# Tuning a minibinder against the BRCT domain of DNA polymerase lambda

The target is the BRCT domain of DNA polymerase lambda from Arabidopsis thaliana.

Target sequence: DPEGMFAGMVVFMVEIGVQRRRLQIWKQKLVQMGAVIEEDRVTKKVTHVLAMNLEALLHKFGKERLSHFTARLMLYQWLEDSLTSGEKANEDLYVL

Starting binder sequence: MLVKTYRVDVDMTRVKPELARRRLVNFLKRFARLLKAEYTATGDNDQISLVTRADDAELIYDYLQKQAGALVKATLTDAGEAEAN

A model of the two together, with the target as the first chain:
Amino acid sequence: DPEGMFAGMVVFMVEIGVQRRRLQIWKQKLVQMGAVIEEDRVTKKVTHVLAMNLEALLHKFGKERLSHFTARLMLYQWLEDSLTSGEKANEDLYVL
Amino acid sequence: MLVKTYRVDVDMTRVKPELARRRLVNFLKRFARLLKAEYTATGDNDQISLVTRADDAELIYDYLQKQAGALVKATLTDAGEAEAN
Repeated sequence: DPEGMFAGMVVFMVEIGVQRRRLQIWKQKLVQMGAVIEEDRVTKKVTHVLAMNLEALLHKFGKERLSHFTARLMLYQWLEDSLTSGEKANEDLYVL
Repeated sequence: MLVKTYRVDVDMTRVKPELARRRLVNFLKRFARLLKAEYTATGDNDQISLVTRADDAELIYDYLQKQAGALVKATLTDAGEAEAN
């Protein structure tokens, strides 16, 4: 069910390397399909962090914080592939 | 100056989809490059080894355990001392 495809997800989006228009479109799609967007910081409620690549994650958070997240850290490609196929892609295939 | 190093050994044999395997190999190579780890691989990337400063190796190990634990088996061992860059 594409409308609820992201239900239960609380998503933090790392903006580094992402055009503002693309970020808005992705954000809109995530919300439309049931996700909640965390705008400020990665809290304990965040289930997923999306980023363009490892460099963006390191730049945003620093390496000291990277190993402490309990959230899944994944490529934006996961979101694109899920939207294209109409079903949630296997998260394990998109590990950062 | 000599610093302690650790080795992270990554068993890739259970990573079955070819695309997932390629992404994880590329990820490990990028991680090694960014943290200046020595990267070696055997068996067509079935076994990958990263050696670097102890704190960076622990970071790689912890990251793999938390983010890729369903895909790979990783171990962390003492690799002696090496010259710091």

Every structure and binding outcome here is a computed prediction, not a measurement.

## 1. L59D+A70Y

Problem: The starting design is the first incumbent, the design to beat. On its second helix, Leu59 rests against target Lys63, and Ala70 grazes target Asp92. Does L59D+A70Y reduce predicted binding?

Solution: Yes, sharply, and the incumbent stays. The variant cannot be placed reliably on the target. Losing a hydrophobic contact or crowding in a tyrosine could be responsible, but the two effects cannot be separated.

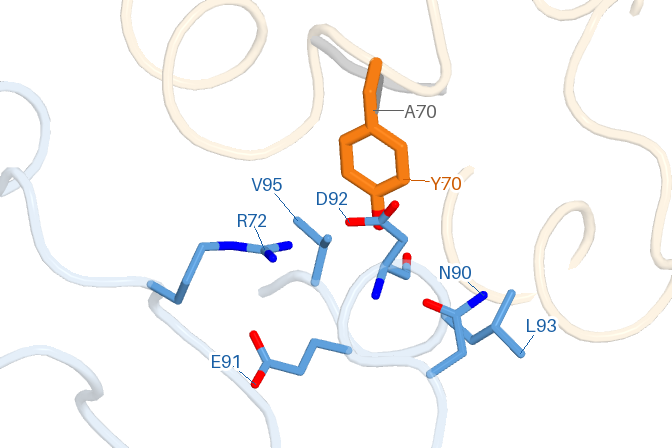
A70Y laid onto the incumbent's pose near target Arg72, Asp92 and Val95, with the old side chain gray, the new one orange and target residues blue. Dashes in these pictures mark polar contacts in a single prediction; only those that persist from model to model count as bonds in the text.

## 2. R23W+F31V

Problem: On the binder's first helix, Arg23 forms a salt bridge with target Asp81, hydrogen-bonds to the backbone of target Leu93 and touches target Tyr94. Binder Phe31 meets target Leu54. How would R23W+F31V change engagement with the target?

Solution: It greatly weakens predicted engagement and is dropped. No dependable bound arrangement emerges. Tryptophan cannot form the salt bridge and valine has less reach than phenylalanine, so either mutation may contribute.

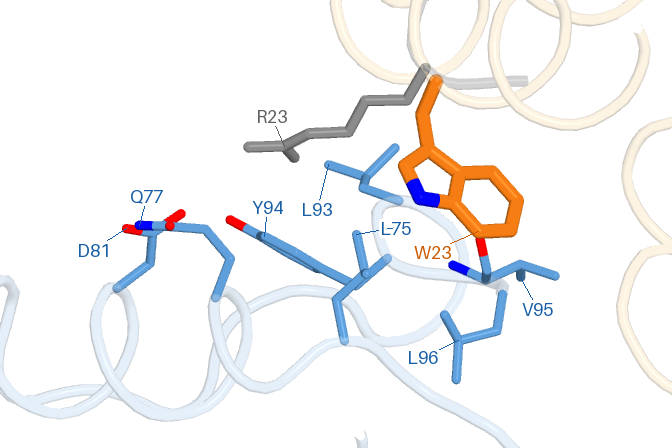
R23W laid onto the incumbent's pose, near target Asp81, Leu93 and Tyr94.

## 3. Q67S

Problem: Binder Gln67, on helix 2, hydrogen-bonds to the target backbone at Ala71 and Leu73. It also lies against target Arg72 and Leu73, and its own backbone bonds to that arginine. Describe the change in predicted affinity resulting from Q67S.

Solution: Predicted affinity falls steeply, so Gln67 stays. The modelled complex is too uncertain to show new contacts. Serine is polar too, but probably too short to reach this stretch of target backbone.

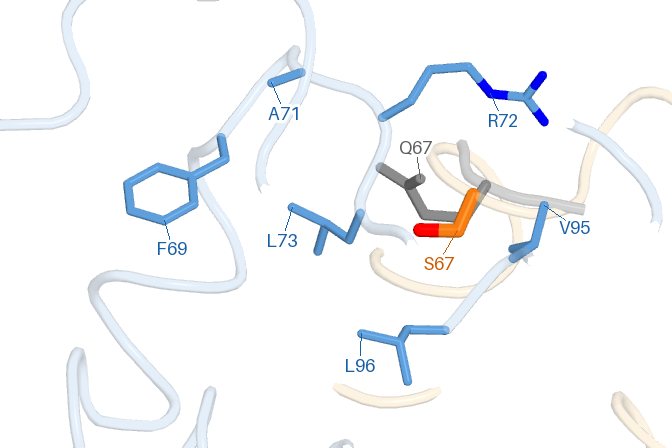
Q67S beside target Ala71, Arg72 and Leu73.

## 4. L59V

Problem: Binder Leu59 touches target Lys63, and valine is a smaller hydrophobic residue. Evaluate L59V: better binder, worse binder, or equivalent?

Solution: About equivalent in the prediction, and the incumbent stands. Val59 still touches target Lys63, which may explain the tie, although binder Arg23 loses its salt bridge to target Asp81.

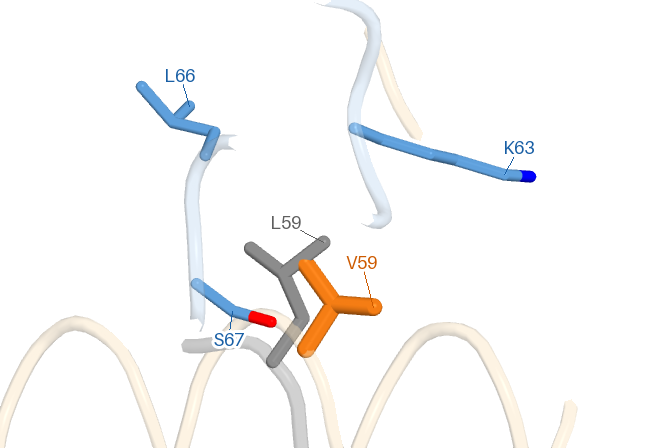
L59V beside target Lys63, Leu66 and Ser67.

## 5. L59F

Problem: Phenylalanine puts an aromatic ring where binder Leu59 meets target Lys63. Is the L59F variant worth synthesizing if the goal is tighter binding?

Solution: Yes, likely worth it: predicted binding improves greatly, and this variant becomes the incumbent. Phe59 keeps the Lys63 contact and also reaches target Leu58, Leu66 and Ser67. The broad ring probably covers a partly hydrophobic surface that leucine and valine only meet at its edge.

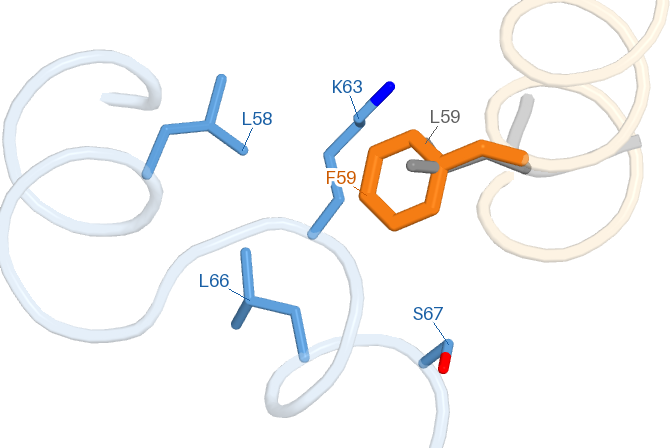
L59F among target Leu58, Lys63, Leu66 and Ser67.

## 6. F27L

Problem: Binder Phe27, on helix 1, sits against target Leu54 and Leu96. Does F27L reduce binding to the target?

Solution: No, it increases predicted binding, and the mutation joins Phe59 in the incumbent. Leu27 touches the same leucines. Binder Arg30 gains contact with target Leu54, while the binder loses Arg23's salt bridge to target Asp81 and Gln67's backbone bond to target Arg72. The smaller side chain may let the helix settle more comfortably.

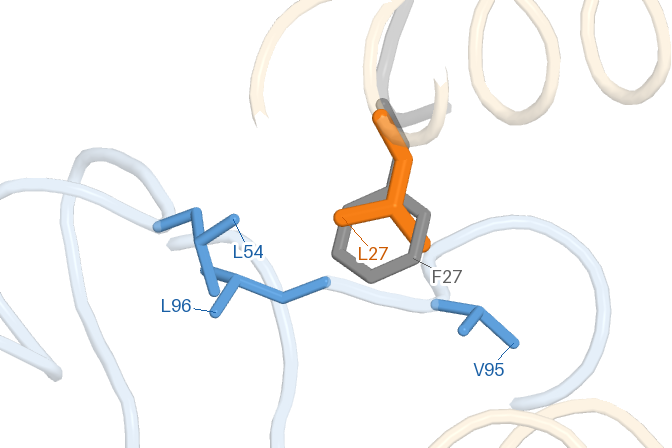
F27L beside target Leu54, Val95 and Leu96.

## 7. R23N+A70R

Problem: Binder Arg23 now touches target Leu75 and Tyr94 and bonds to the backbone of target Leu93. Binder Ala70 only brushes target Asp92. How would R23N+A70R change engagement?

Solution: It strengthens predicted engagement, and both mutations enter the incumbent. Asn23 keeps the Leu75 contact and the backbone bond. Arg70 forms a salt bridge with Asp92, despite the nearby positive charge of target Arg72. Binder Leu19 also gains contact with target Leu93 and Tyr94. The bridge and extra packing plausibly help, but neither mutation can be credited alone.

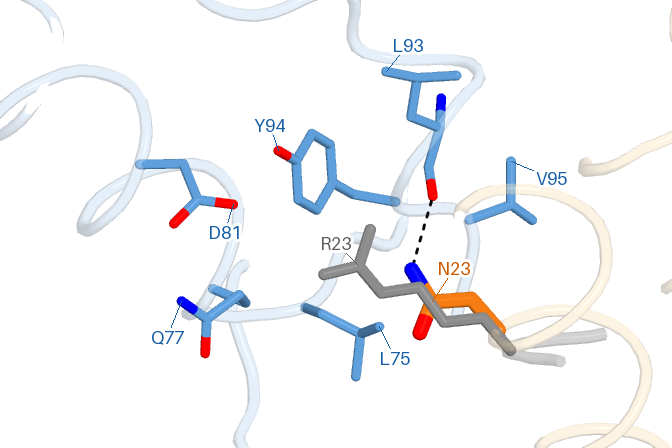
R23N near target Leu75, Leu93 and Tyr94.

## 8. F59Y

Problem: In the incumbent, Phe59 lies against target Leu58 and Lys63. Describe the change in predicted affinity resulting from F59Y, which adds a hydroxyl to the ring.

Solution: Predicted affinity holds steady, and Phe59 stays. Tyr59 touches target Lys63 and Ser67 and hydrogen-bonds to the Lys63 backbone, but gives up Leu58. Binder Leu35 also meets Lys63. The gains and the loss may cancel, with either ring serving about equally well.

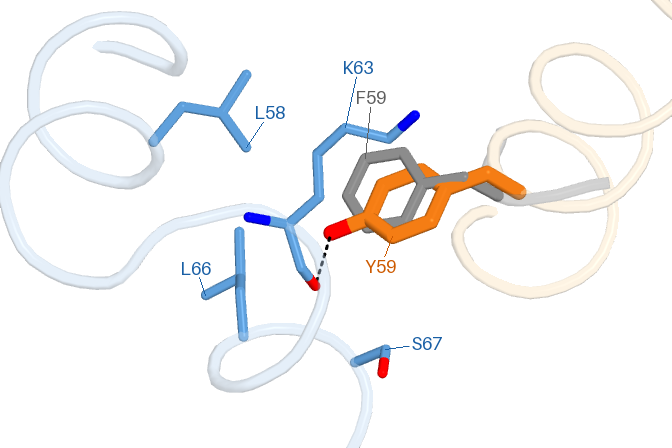
F59Y near target Leu58, Lys63 and Ser67.

## 9. Q47D

Problem: Gln47, on the binder's third strand, makes no lasting contact with the target. Evaluate Q47D: better binder, worse binder, or equivalent?

Solution: Equivalent, as modelled, so the incumbent is unchanged. Asp47 likewise finds no consistent partner, though binder Gln67 picks up contact with target Arg72. The new charge is probably too far from the interface to matter.

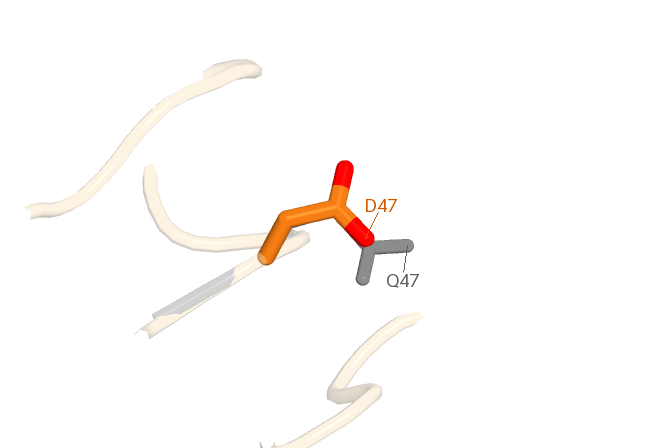
Q47D, with no target residue near enough to draw.

## 10. F31W+L71M

Problem: Binder Phe31 touches target Leu54, and binder Leu71, on helix 2, touches target Asp92. Is F31W+L71M worth synthesizing for tighter binding?

Solution: No, it is predicted to bind worse, and neither mutation is kept. Trp31 reaches target Leu58 as well as Leu54, and Met71 still meets Asp92. However, binder Arg30, Phe59 and Tyr63 lose contact with target Asn53, Leu58 and Leu54, respectively. The larger ring may displace its neighbors, although methionine could share the blame.

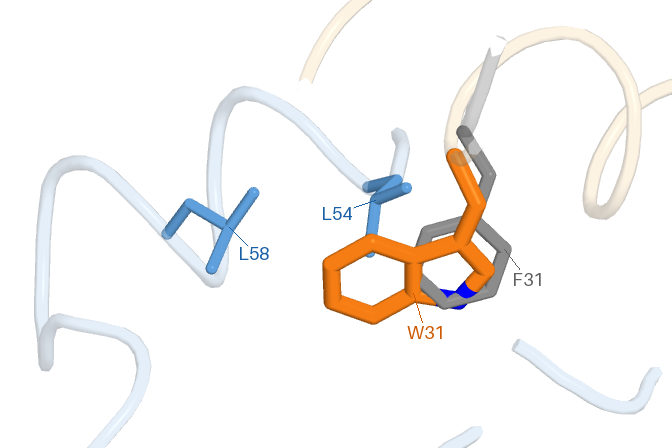
F31W beside target Leu54 and Leu58.

## 11. F31R

Problem: Arginine puts a positive charge where binder Phe31 rests on target Leu54. Does F31R reduce binding?

Solution: Yes, predicted binding drops heavily, and Phe31 remains. The variant has no trustworthy placement on the target. A likely reason is that arginine's charged group would have to shed water beside a leucine that offers nothing polar in return.

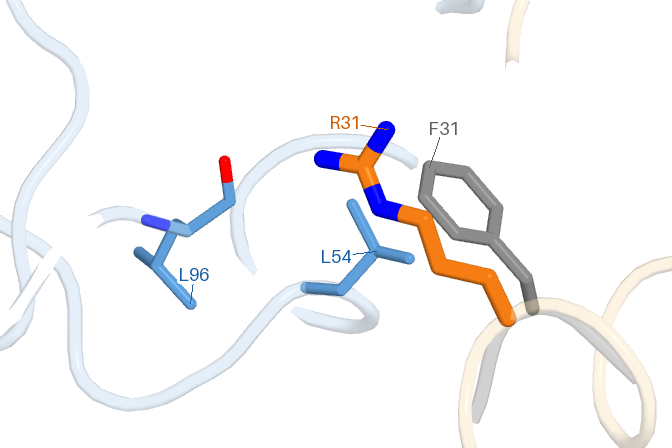
F31R near target Leu54 and Leu96.

## 12. Q67W

Problem: Binder Gln67 bonds to the target backbone at Ala71 and Leu73 and leans on Leu73. How would Q67W change engagement?

Solution: It leaves predicted engagement about unchanged, so Gln67 is retained. Trp67 keeps the Ala71 bond, loses the Leu73 bond and lies against target Leu66, Phe69 and Leu73. Binder Tyr63 gains target Leu66, and binder Leu71 replaces Leu24 against target Val95. Hydrophobic packing may repay the lost bond. Set beside the serine result, this suggests that reach matters here.

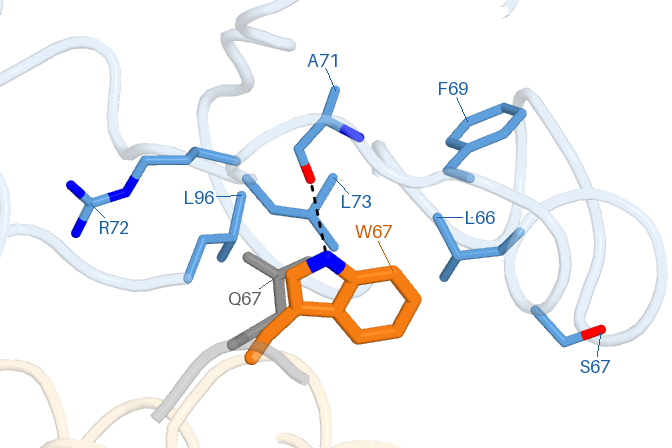
Q67W among target Leu66, Phe69, Ala71 and Leu73.

## 13. K66L

Problem: Binder Lys66, on helix 2, hydrogen-bonds to the backbone of target Ser67. Describe the change in predicted affinity resulting from K66L.

Solution: Predicted affinity is essentially level, and the incumbent stays. The new leucine loses the bond and only skims target Ser67 and Phe69. That bond apparently adds little, perhaps because water can satisfy the same groups.

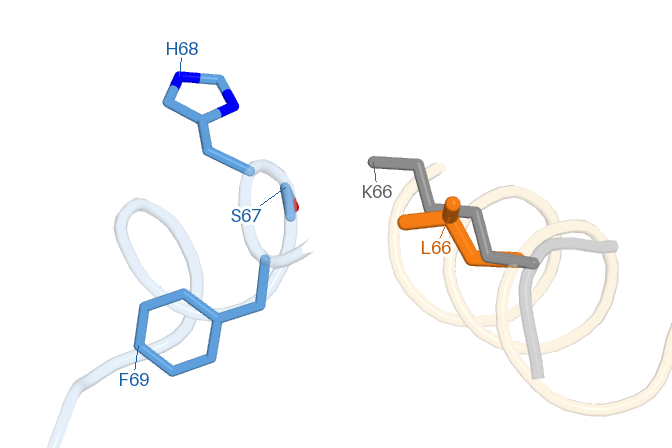
K66L near target Ser67, His68 and Phe69.

## 14. L27F

Problem: Binder Leu27 contacts target Leu54 and Leu96. Evaluate L27F, which restores the starting residue: better binder, worse binder, or equivalent?

Solution: A worse binder by prediction, so Leu27 stays. Phe27 touches the same leucines, but binder Tyr63 loses contact with target Leu54. The ring may crowd this cluster. The swap now favors leucine in both directions, with or without Asn23 and Arg70 in the binder.

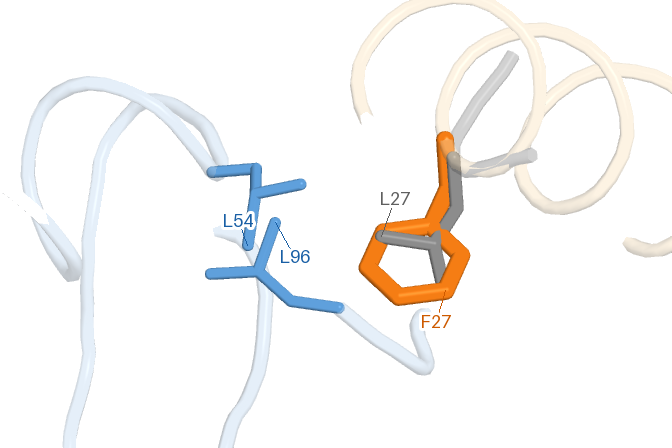
L27F beside target Leu54 and Leu96.

## 15. N23F+R70N

Problem: Binder Asn23 touches target Leu75 and bonds to the backbone of target Leu93. Binder Arg70 pairs with target Asp92, close to target Arg72. Is N23F+R70N worth synthesizing for tighter binding?

Solution: No, it is expected to bind worse, and the incumbent holds. Phe23 meets target Leu75, Gln77 and Tyr94 but lacks the backbone bond. Asn70 scarcely reaches Asp92, and binder Leu19 loses Leu93. The lost polar interactions probably outweigh the new packing, though each mutation's share is unknown.

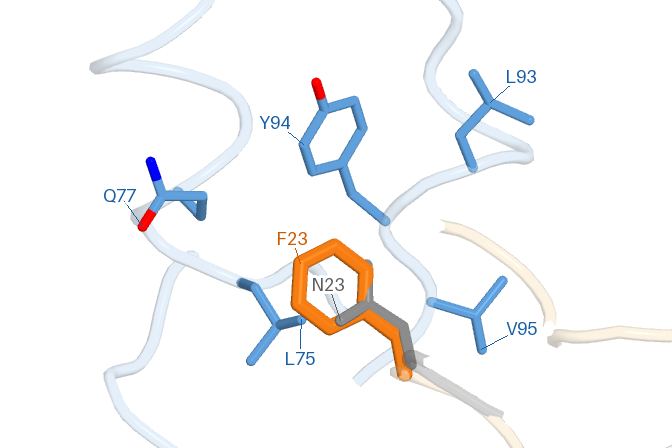
N23F near target Leu75, Gln77, Leu93 and Tyr94.

## 16. A20R+K66R

Problem: Binder Ala20, on helix 1, touches target Leu93, and binder Lys66 bonds to the backbone of target Ser67. Does A20R+K66R reduce binding?

Solution: Yes, it reduces predicted binding and is set aside. Both arginines keep their predecessors' contacts, while target Val95 trades binder Leu24 for Leu71. These contacts do not explain the decline.

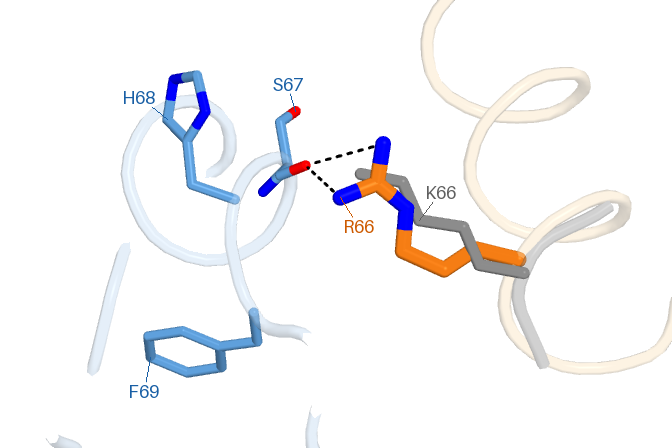
K66R near target Ser67, His68 and Phe69.

## The best design

The last incumbent carries R23N+F27L+L59F+A70R. It is predicted to bind far better than the start, and its interface is modelled with confidence.

Final binder sequence: MLVKTYRVDVDMTRVKPELARRNLVNLLKRFARLLKAEYTATGDNDQISLVTRADDAEFIYDYLQKQAGRLVKATLTDAGEAEAN

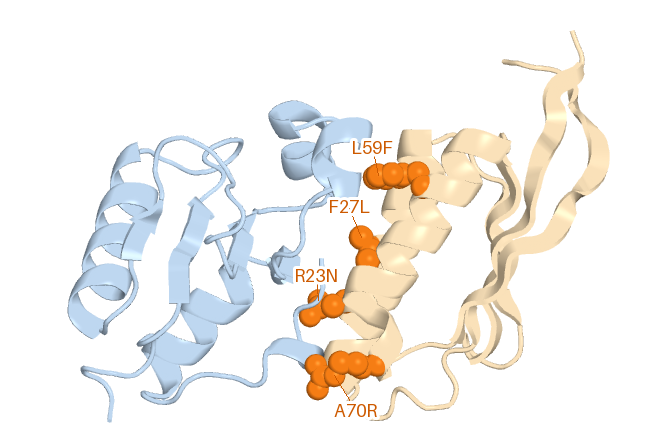
The final complex, with the target pale blue, the binder pale orange and side chains that differ from the start as orange spheres.

## What this target wants from a binder

The predictions favor hydrophobic coverage of target Leu54, Leu58 and Leu96, supplied by binder positions 27, 31, 34, 59 and 63. Size has to suit the site: position 59 favors an aromatic ring, either phenylalanine or tyrosine, while position 27 favors leucine over phenylalanine. At 31, phenylalanine remains the safest choice, though valine and tryptophan appear only alongside other mutations.

Around this patch, the predictions favor side chains that reach the target's backbone and charges. Binder position 67 accepts glutamine or tryptophan, both long enough to bond to target Ala71. Binder Asn23 and Arg70 are favored as a pair, engaging the target's Leu93 backbone and Asp92. The modelled salt bridges from binder Arg30 and Arg33 to target Glu55, and from binder Asp56 to target Lys63, are untested by mutation, as are binder Leu34 and Tyr63. Binder positions 47 and 66 tolerate aspartate and leucine, respectively.

The predictions argue most clearly against serine at binder position 67 and arginine at 31. They also caution against adding bulk merely to gain contacts, since a larger side chain can touch more of the target while its neighbors touch less.